# Side-chain swaps in a nanobody against TraJ

The target is the conjugal transfer protein TraJ from Enterobacteriaceae.

Target sequence: MVIIDPIYITHLRKIFPEISEAKLEVLTLFVYGMARKNIATLKGVSVQAVSKSLRELCDIYGVSNHDGLKTIYAIRLDLHNHLDLCS

Starting nanobody, numbered sequentially like the target: QVQLVESGGGVVQTGDSLMLSCTVSGHTSSIKWMGWFRQTPRKQREFVAAIFRRIGLTIYGNSVKGRFTVSRDNAKNMVYLRMNSLKPEDTAVYFCAVGLTLDIPAYSGADGIYWGQGTQVTVSS

Predicted starting complex, target first:
């Protein structure tokens, strides 16, 4: 089972406080372009479980499809990185 | 087309730290991630850690979480593995790897991966 760097995840949890660490890892790997099948293999879950998590993320963030998650992710990262540099 | 050379392995004691280095040469422009796998004689090659080249995101196997750190020097085409709080269970041959696709395998059988020759790390109790 693969886990994103804890330092990264701690920072990302501030950016995405609405979701669990498990969902945040799936979201991050998906946004970075990893295929759902590879995400499933690395996380030790089914492809159906990965797809369910992505659908739930779409519901949480109000986007109609998985590609919208990439946009939400990018915008939130840009805003938080900018604010962190200004703090 | 891509060559990888590991260094830094050796014999250490439980609780020690060790840093592995890997020099990556050849046609490096297509590399998507760089990382480390390990293998004992009776087991499949296990994913340890990787860093995505473009964005610098790092991912780790659960067994090394919080103890190992993967890093890179893009100017020198090098990837490193800093191993802290070593345990006897970490004893293995460690392989440097690079991938030409964003897919990172749980084991060694995937296409588009170049492998180093391996370096032995032995952790004494």
């Amino acid at each position: 089972m693969v886990i994103i760097d804890p330092i990264y995840i701690t920072h990302l949890r501030k950016i995405f406080p609405e979701i669990s660490e498990a969902k945040l890892e799936v979201l991050t790997l998906f946004v970075y372009g990893m295929a759902r099948k590879n995400i499933a293999t690395l996380k030790g879950v089914s492809v159906q479980a990965v797809s369910k998590s992505l659908r739930e993320l779409c519901d949480i963030y109000g986007v109609s499809n998985h590609d919208g998650l990439k946009t939400i992710y990018a915008i939130r990262l840009d805003l938080h990185n900018h604010l962190d540099l200004c703090s | 087309q891509v060559q990888l050379v590991e260094s830094g392995g050796g014999v250490v004691q439980t609780g020690d730290s060790l840093m592995l280095s890997c020099t990556v040469s050849g046609h490096t422009s297509s590399i998507k991630w760089m990382g480390w796998f390990r293998q004992t004689p009776r087991k499949q090659r296990e994913f340890v850690a990787a860093i995505f080249r473009r964005i610098g995101l790092t991912i780790y196997g659960n067994s090394v979480k919080g103890r190992f750190t993967v890093s890179r020097d893009n100017a020198k085409n090098m990837v490193y593995l800093r191993m802290n709080s070593l345990k006897p269970e970490d004893t293995a041959v460690y392989f440097c790897a690079v991938g030409l696709t964003l897919d990172i395998p749980a084991y060694s059988g995937a296409d588009g991966i170049y492998w180093g020759q391996g370096t032995q790390v032995t952790v004494s109790s």

All structures and binding changes here are computed predictions, unconfirmed by measurement.

## Step 1

The nanobody takes valine in place of Leu57 and histidine in place of Thr58, both in CDR2. Predicted binding is reduced. Leu57 lies against the target's Tyr8 and Tyr32, while Thr58 hydrogen-bonds to target Asp5 through backbone and side chain. The variant cannot be placed reliably, so neither swap can be singled out.

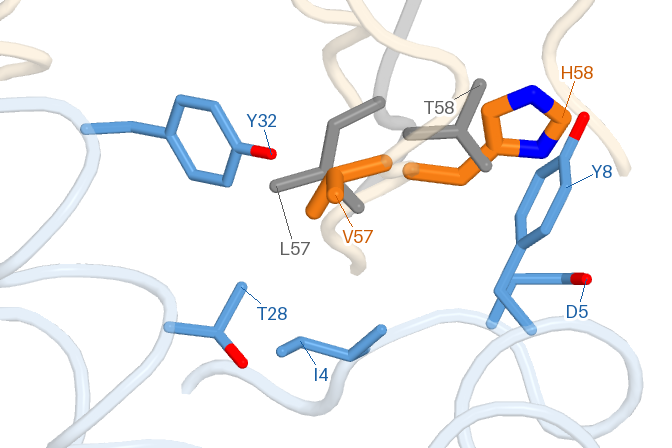
Valine at 57 and histidine at 58 near target Asp5, Tyr8 and Tyr32, with old side chains gray, new ones orange and target residues blue. These views use one predicted model apiece and draw its polar contacts as dashes; only those that persist from model to model count as bonds in the text.

## Step 2

With proline in place of Ile55 and asparagine in place of Gly56, predicted binding is essentially unchanged. Proline gives up the contact with target Tyr32, and asparagine only grazes target Tyr8, to which glycine's backbone was hydrogen-bonded. Binder Asp103 also leaves target Asn38. Why these losses cost so little is unclear, and the starting design remains the incumbent.

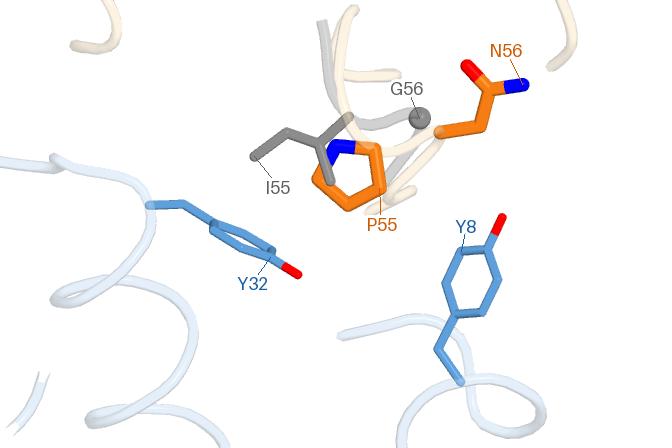
Proline at 55 and asparagine at 56 with target Tyr8 and Tyr32.

## Step 3

CDR3 receives tryptophan in place of both Ile104 and Pro105. The pair is predicted to be deleterious. Ile104 rests on target Met34 and makes a backbone hydrogen bond to target Asn38, while Pro105 brushes target Leu42. No dependable pose emerges, perhaps because two large rings overcrowd the loop.

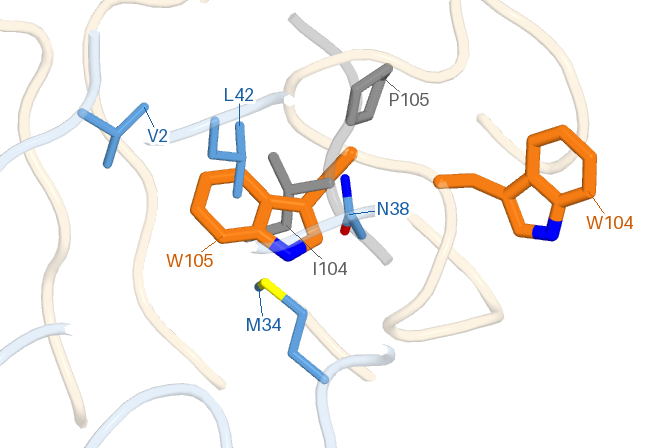
Tryptophans at 104 and 105, laid onto the earlier pose, near target Met34, Asn38 and Leu42.

## Step 4

Tyrosine in place of Phe52, with glycine in place of Leu102, is far superior by the score and gives a new incumbent. The ring at 52 moves from target Met34 to Tyr32, and Gly102 only skims the target where leucine lay against Gly33.

Binder Asp103 gains a backbone hydrogen bond with target Gly33 and a contact with Met34, though it and binder Ile104 lose their links to target Asn38. Framework Phe47 reaches target Leu42. A small, flexible glycine may let CDR3 settle differently, but this step cannot divide the credit.

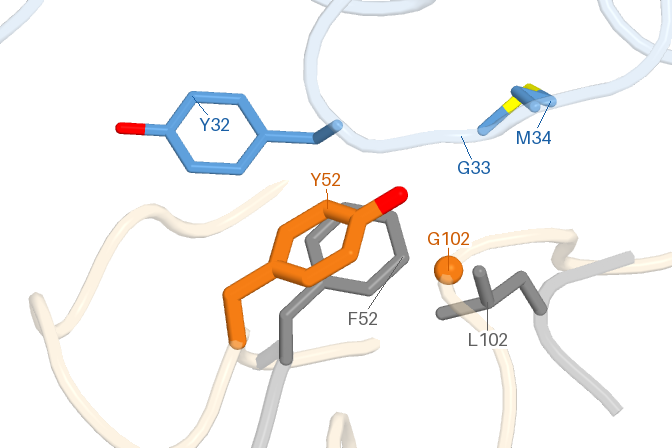
Tyrosine at 52 and glycine at 102 with target Tyr32, Gly33 and Met34.

## Step 5

The binder gets phenylalanine in place of both Tyr52 and Leu57, and is predicted to bind far more weakly. Phe52 still meets target Tyr32, and Phe57 adds target Ile4 and Thr28 to leucine's partners. Binder Ile59 reaches target Leu29, but in CDR3, Ala106 and Tyr107 lose target Leu42 and Thr41, respectively. Broader contact at one position need not improve the whole interface.

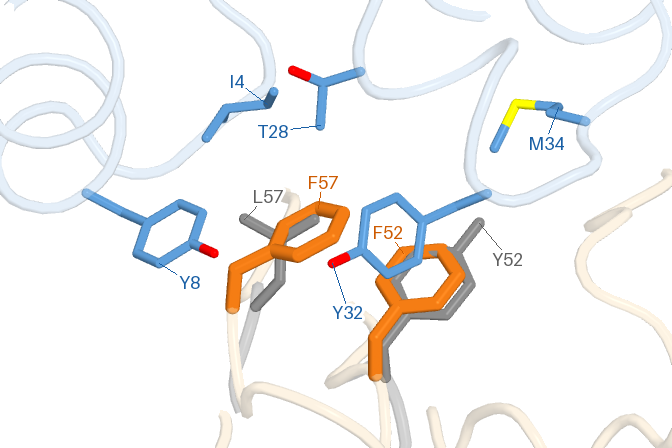
Phenylalanines at 52 and 57 among target Ile4, Tyr8, Thr28 and Tyr32.

## Step 6

Isoleucine in place of Leu57, with leucine in place of Ile59, is inferior by the score. Position 57 keeps target Tyr8 and Tyr32, but 59 trades target Val2 and Ile4 for Leu29. Binder Gly56 loses its hydrogen bond to target Tyr8. Both swaps preserve size and hydrophobicity, which suggests that branching matters here.

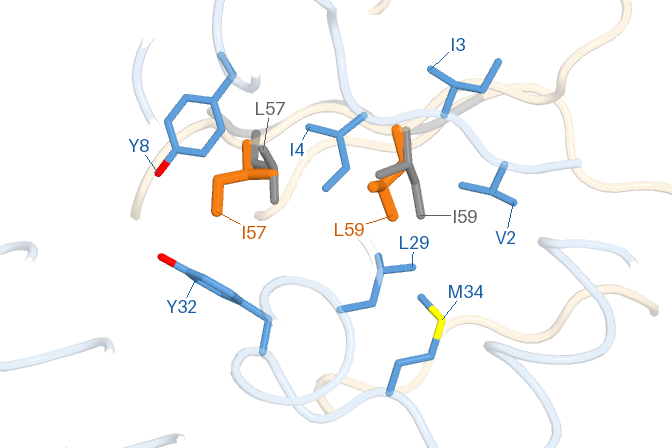
Isoleucine at 57 and leucine at 59 near target Val2, Ile4, Tyr8, Leu29 and Tyr32.

## Step 7

Given serine in place of Thr58 and asparagine in place of Gly112, the binder is predicted to bind more tightly. Both swaps enter the incumbent. Serine retains a hydroxyl and both hydrogen bonds to target Asp5, while position 112 in CDR3 has no lasting target contact before or after. The contacts do not explain the gain or assign it to either swap.

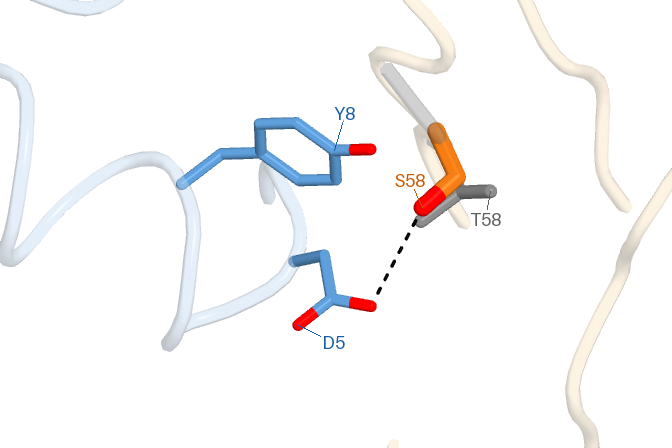
Serine in place of Thr58 with target Asp5 and Tyr8.

## Step 8

The swaps are glycine in place of Pro105 and arginine in place of Ala106. Predicted binding is sharply reduced. Position 105 stays marginal, but alanine's backbone hydrogen bond to target Asn38 and its contacts with Thr41 and Leu42 give way to a faint touch on Asn38. Binder Tyr107 picks up target Lys37, and binder Tyr60 loses contact with target Asp5. Arginine may be too long to sit against this helix, or losing proline may loosen the loop.

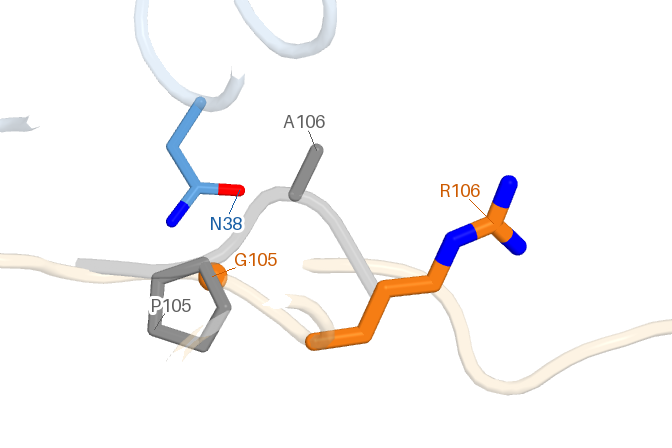
Glycine at 105 and arginine at 106 near target Asn38, with the old binder laid onto the new pose.

## Step 9

Glutamine in place of Leu57 is predicted to be strongly deleterious. In the incumbent, leucine nestles against target Ile4 and Tyr32, whereas the variant has no trustworthy pose. A polar amide is probably a poor match for these largely nonpolar surfaces.

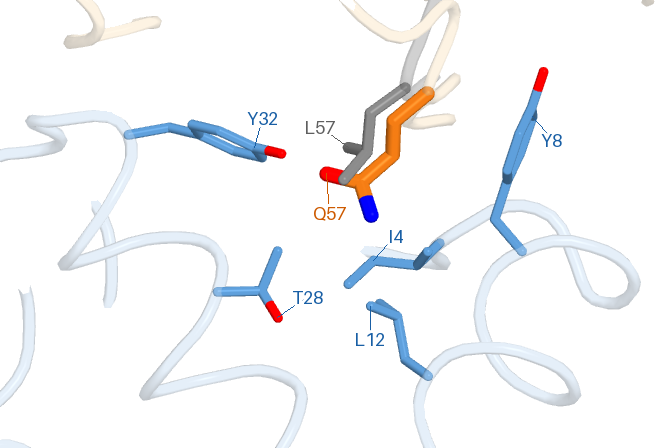
Glutamine in place of Leu57 near target Ile4, Tyr8 and Tyr32.

## Step 10

With threonine in place of Ile55, predicted binding is improved, and the variant becomes the incumbent. Threonine keeps isoleucine's contact with target Tyr32 and adds a hydrogen bond to it. The gain plausibly comes from offering tyrosine both a methyl group and a polar partner.

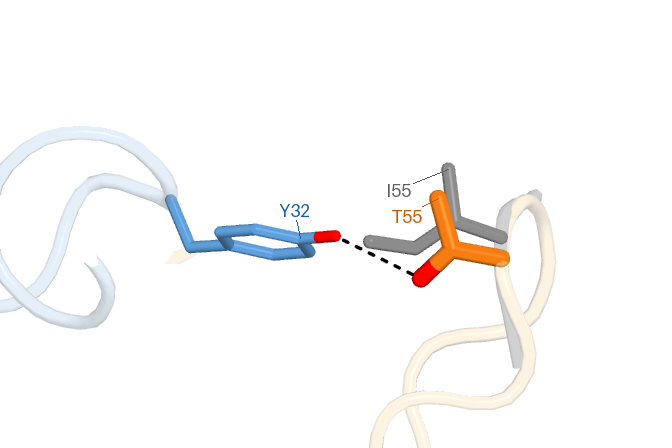
Threonine in place of Ile55 beside target Tyr32.

## Step 11

Valine in place of Ile113 is predicted to be neutral, so the incumbent stands. Neither side chain at this CDR3 position engages the target consistently, so trimming one carbon has little to disturb.

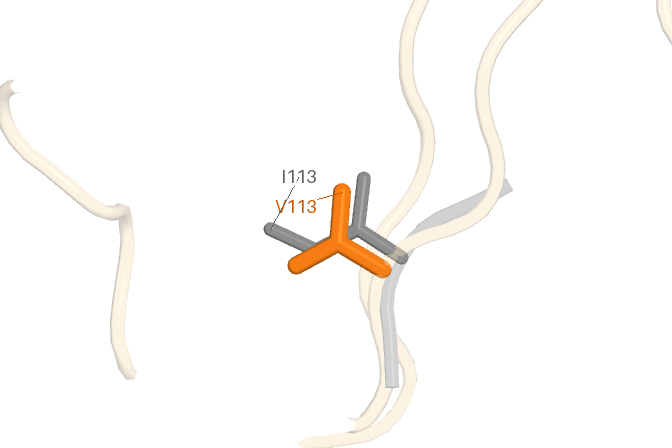
Valine in place of Ile113, with no target residue close enough to draw.

## Step 12

Threonine in place of Tyr107 leaves predicted binding about the same and is not kept. The shorter side chain loses tyrosine's contact with target Thr41, which therefore seems to contribute little.

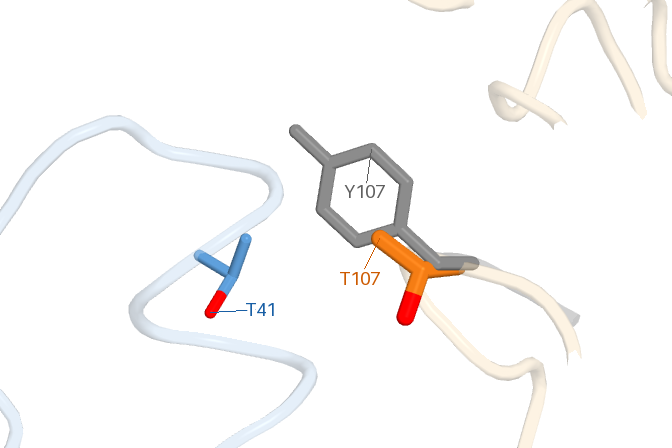
Threonine in place of Tyr107 near target Thr41.

## Step 13

Lysine in place of Tyr52 is far inferior by the score. Tyrosine leans on target Tyr32, while the lysine variant finds no convincing placement. A flexible, charged chain presumably cannot stand in for the phenol ring.

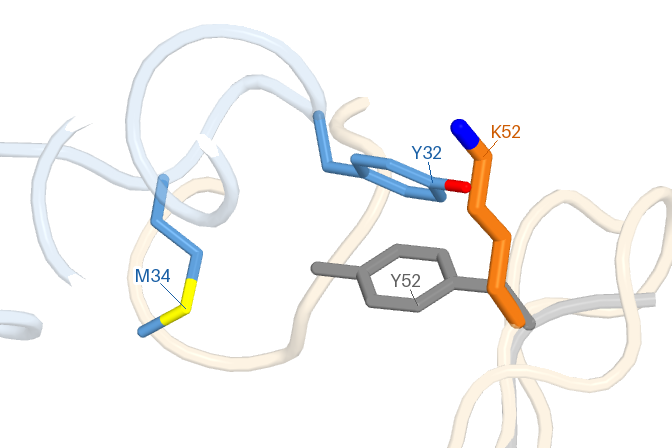
Lysine in place of Tyr52, laid onto the earlier pose, near target Tyr32 and Met34.

## Step 14

Isoleucine in place of Leu57, now on its own, is predicted to bind more weakly. It keeps target Tyr32 but exchanges Ile4 for Tyr8. Hydrophobicity alone appears insufficient, since branching next to the backbone may keep the side chain from fitting as leucine does.

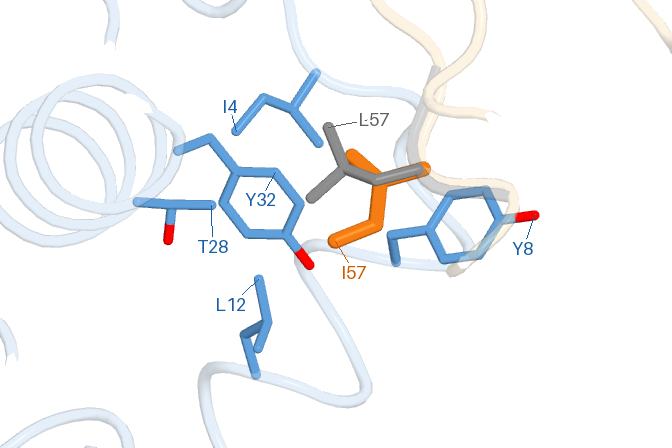
Isoleucine in place of Leu57 among target Ile4, Tyr8 and Tyr32.

## Step 15

Glutamine in place of Leu57 is combined with asparagine in place of Asp103. Predicted binding is greatly reduced. In the incumbent, Asp103 hydrogen-bonds to the backbones of target Gly33 and Ala35 and to Asn38, and lies against Met34 and Ala35. The variant's pose is unresolved. Glutamine alone does comparable damage in step 9, so the effect of removing aspartate's charge is unknown.

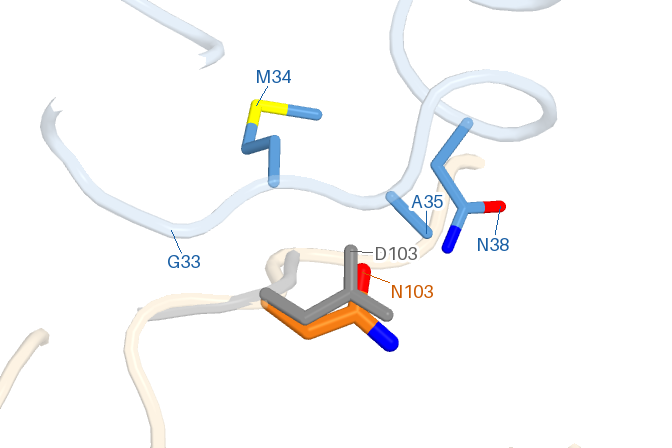
Asparagine in place of Asp103, laid onto the earlier pose, near target Gly33, Met34, Ala35 and Asn38.

## Step 16

Phenylalanine in place of Tyr52, alone this time, is predicted to be highly deleterious. The ring still touches target Tyr32, but binder Asp103 loses its backbone bond with target Gly33. In the framework, Phe47 shifts from target Leu42 to Val2, Lys65 trades its hydrogen bond to target Val2 for contact with Ile3, and Asn62 gains a backbone bond with target Met1.

Only a hydroxyl is removed, so that group seems to help set the overall pose, although it shows no hydrogen bond to the target. This swap could by itself account for the loss in step 5.

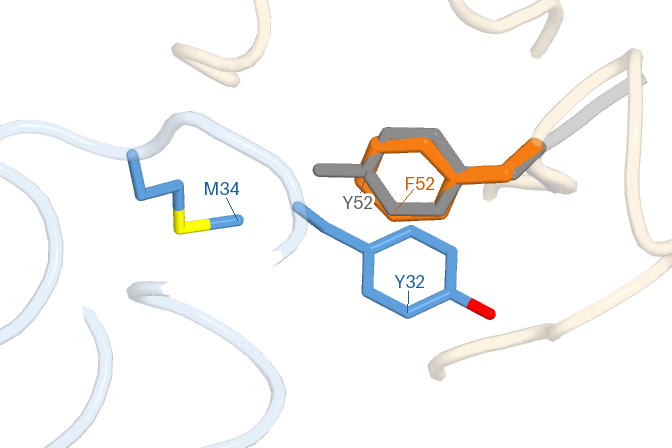
Phenylalanine in place of Tyr52 with target Tyr32 and Met34.

## Step 17

With isoleucine in place of Tyr52, the binder is predicted to bind much more weakly. Contact with target Tyr32 survives, but the framework contacts rearrange as in step 16, and binder Ser58 loses its side-chain hydrogen bond to target Asp5. Merely touching Tyr32 does not appear to be enough.

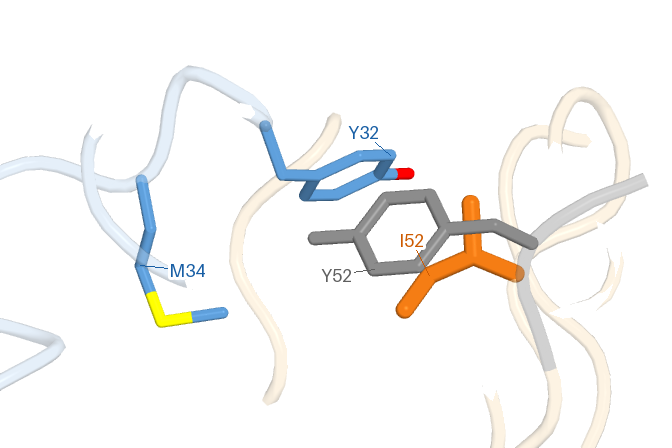
Isoleucine in place of Tyr52 with target Tyr32 and Met34.

## The final design

The best design is the incumbent from step 10, carrying Tyr52, Thr55, Ser58, Gly102 and Asn112. It is far superior to the start by the score, and its interface is predicted with confidence.

Final sequence: QVQLVESGGGVVQTGDSLMLSCTVSGHTSSIKWMGWFRQTPRKQREFVAAIYRRTGLSIYGNSVKGRFTVSRDNAKNMVYLRMNSLKPEDTAVYFCAVGLTGDIPAYSGADNIYWGQGTQVTVSS

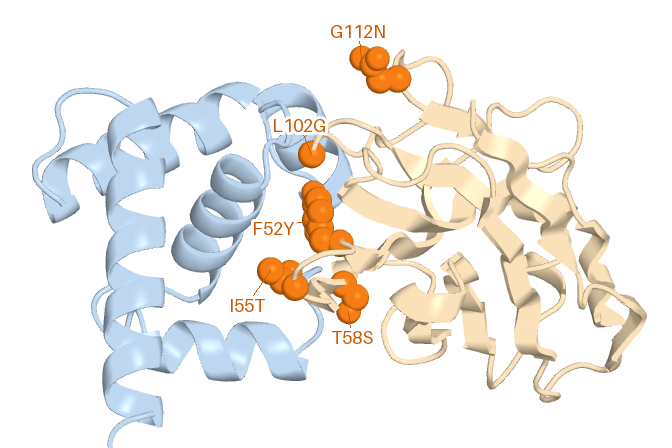
The final complex, with the target pale blue, the binder pale orange and side chains that differ from the start as orange spheres.

## What the predictions favor against TraJ

Around target Tyr32, the predictions favor three CDR2 side chains: tyrosine at 52, hydroxyl included; threonine at 55, for contact plus a hydrogen bond; and leucine at 57, which also reaches target Ile4.

The target's N-terminal stretch is held by backbone hydrogen bonds from binder Ser58 and Tyr60, with a small hydroxyl side chain at 58 for target Asp5 and hydrophobic Ile59 against target Ile4. In CDR3, the favored arrangement has glycine at 102, Asp103 bonded to the target's Gly33–Ala35 loop and Asn38, and a compact Ala106 against target Thr41 and Leu42, though no single swap tests these three. Positions 107 and 113 tolerate the smaller residues tried.

The predictions argue against phenylalanine, isoleucine or lysine at 52, and glutamine or isoleucine at 57. They also disfavor paired tryptophans at 104 and 105, and glycine at 105 combined with arginine at 106.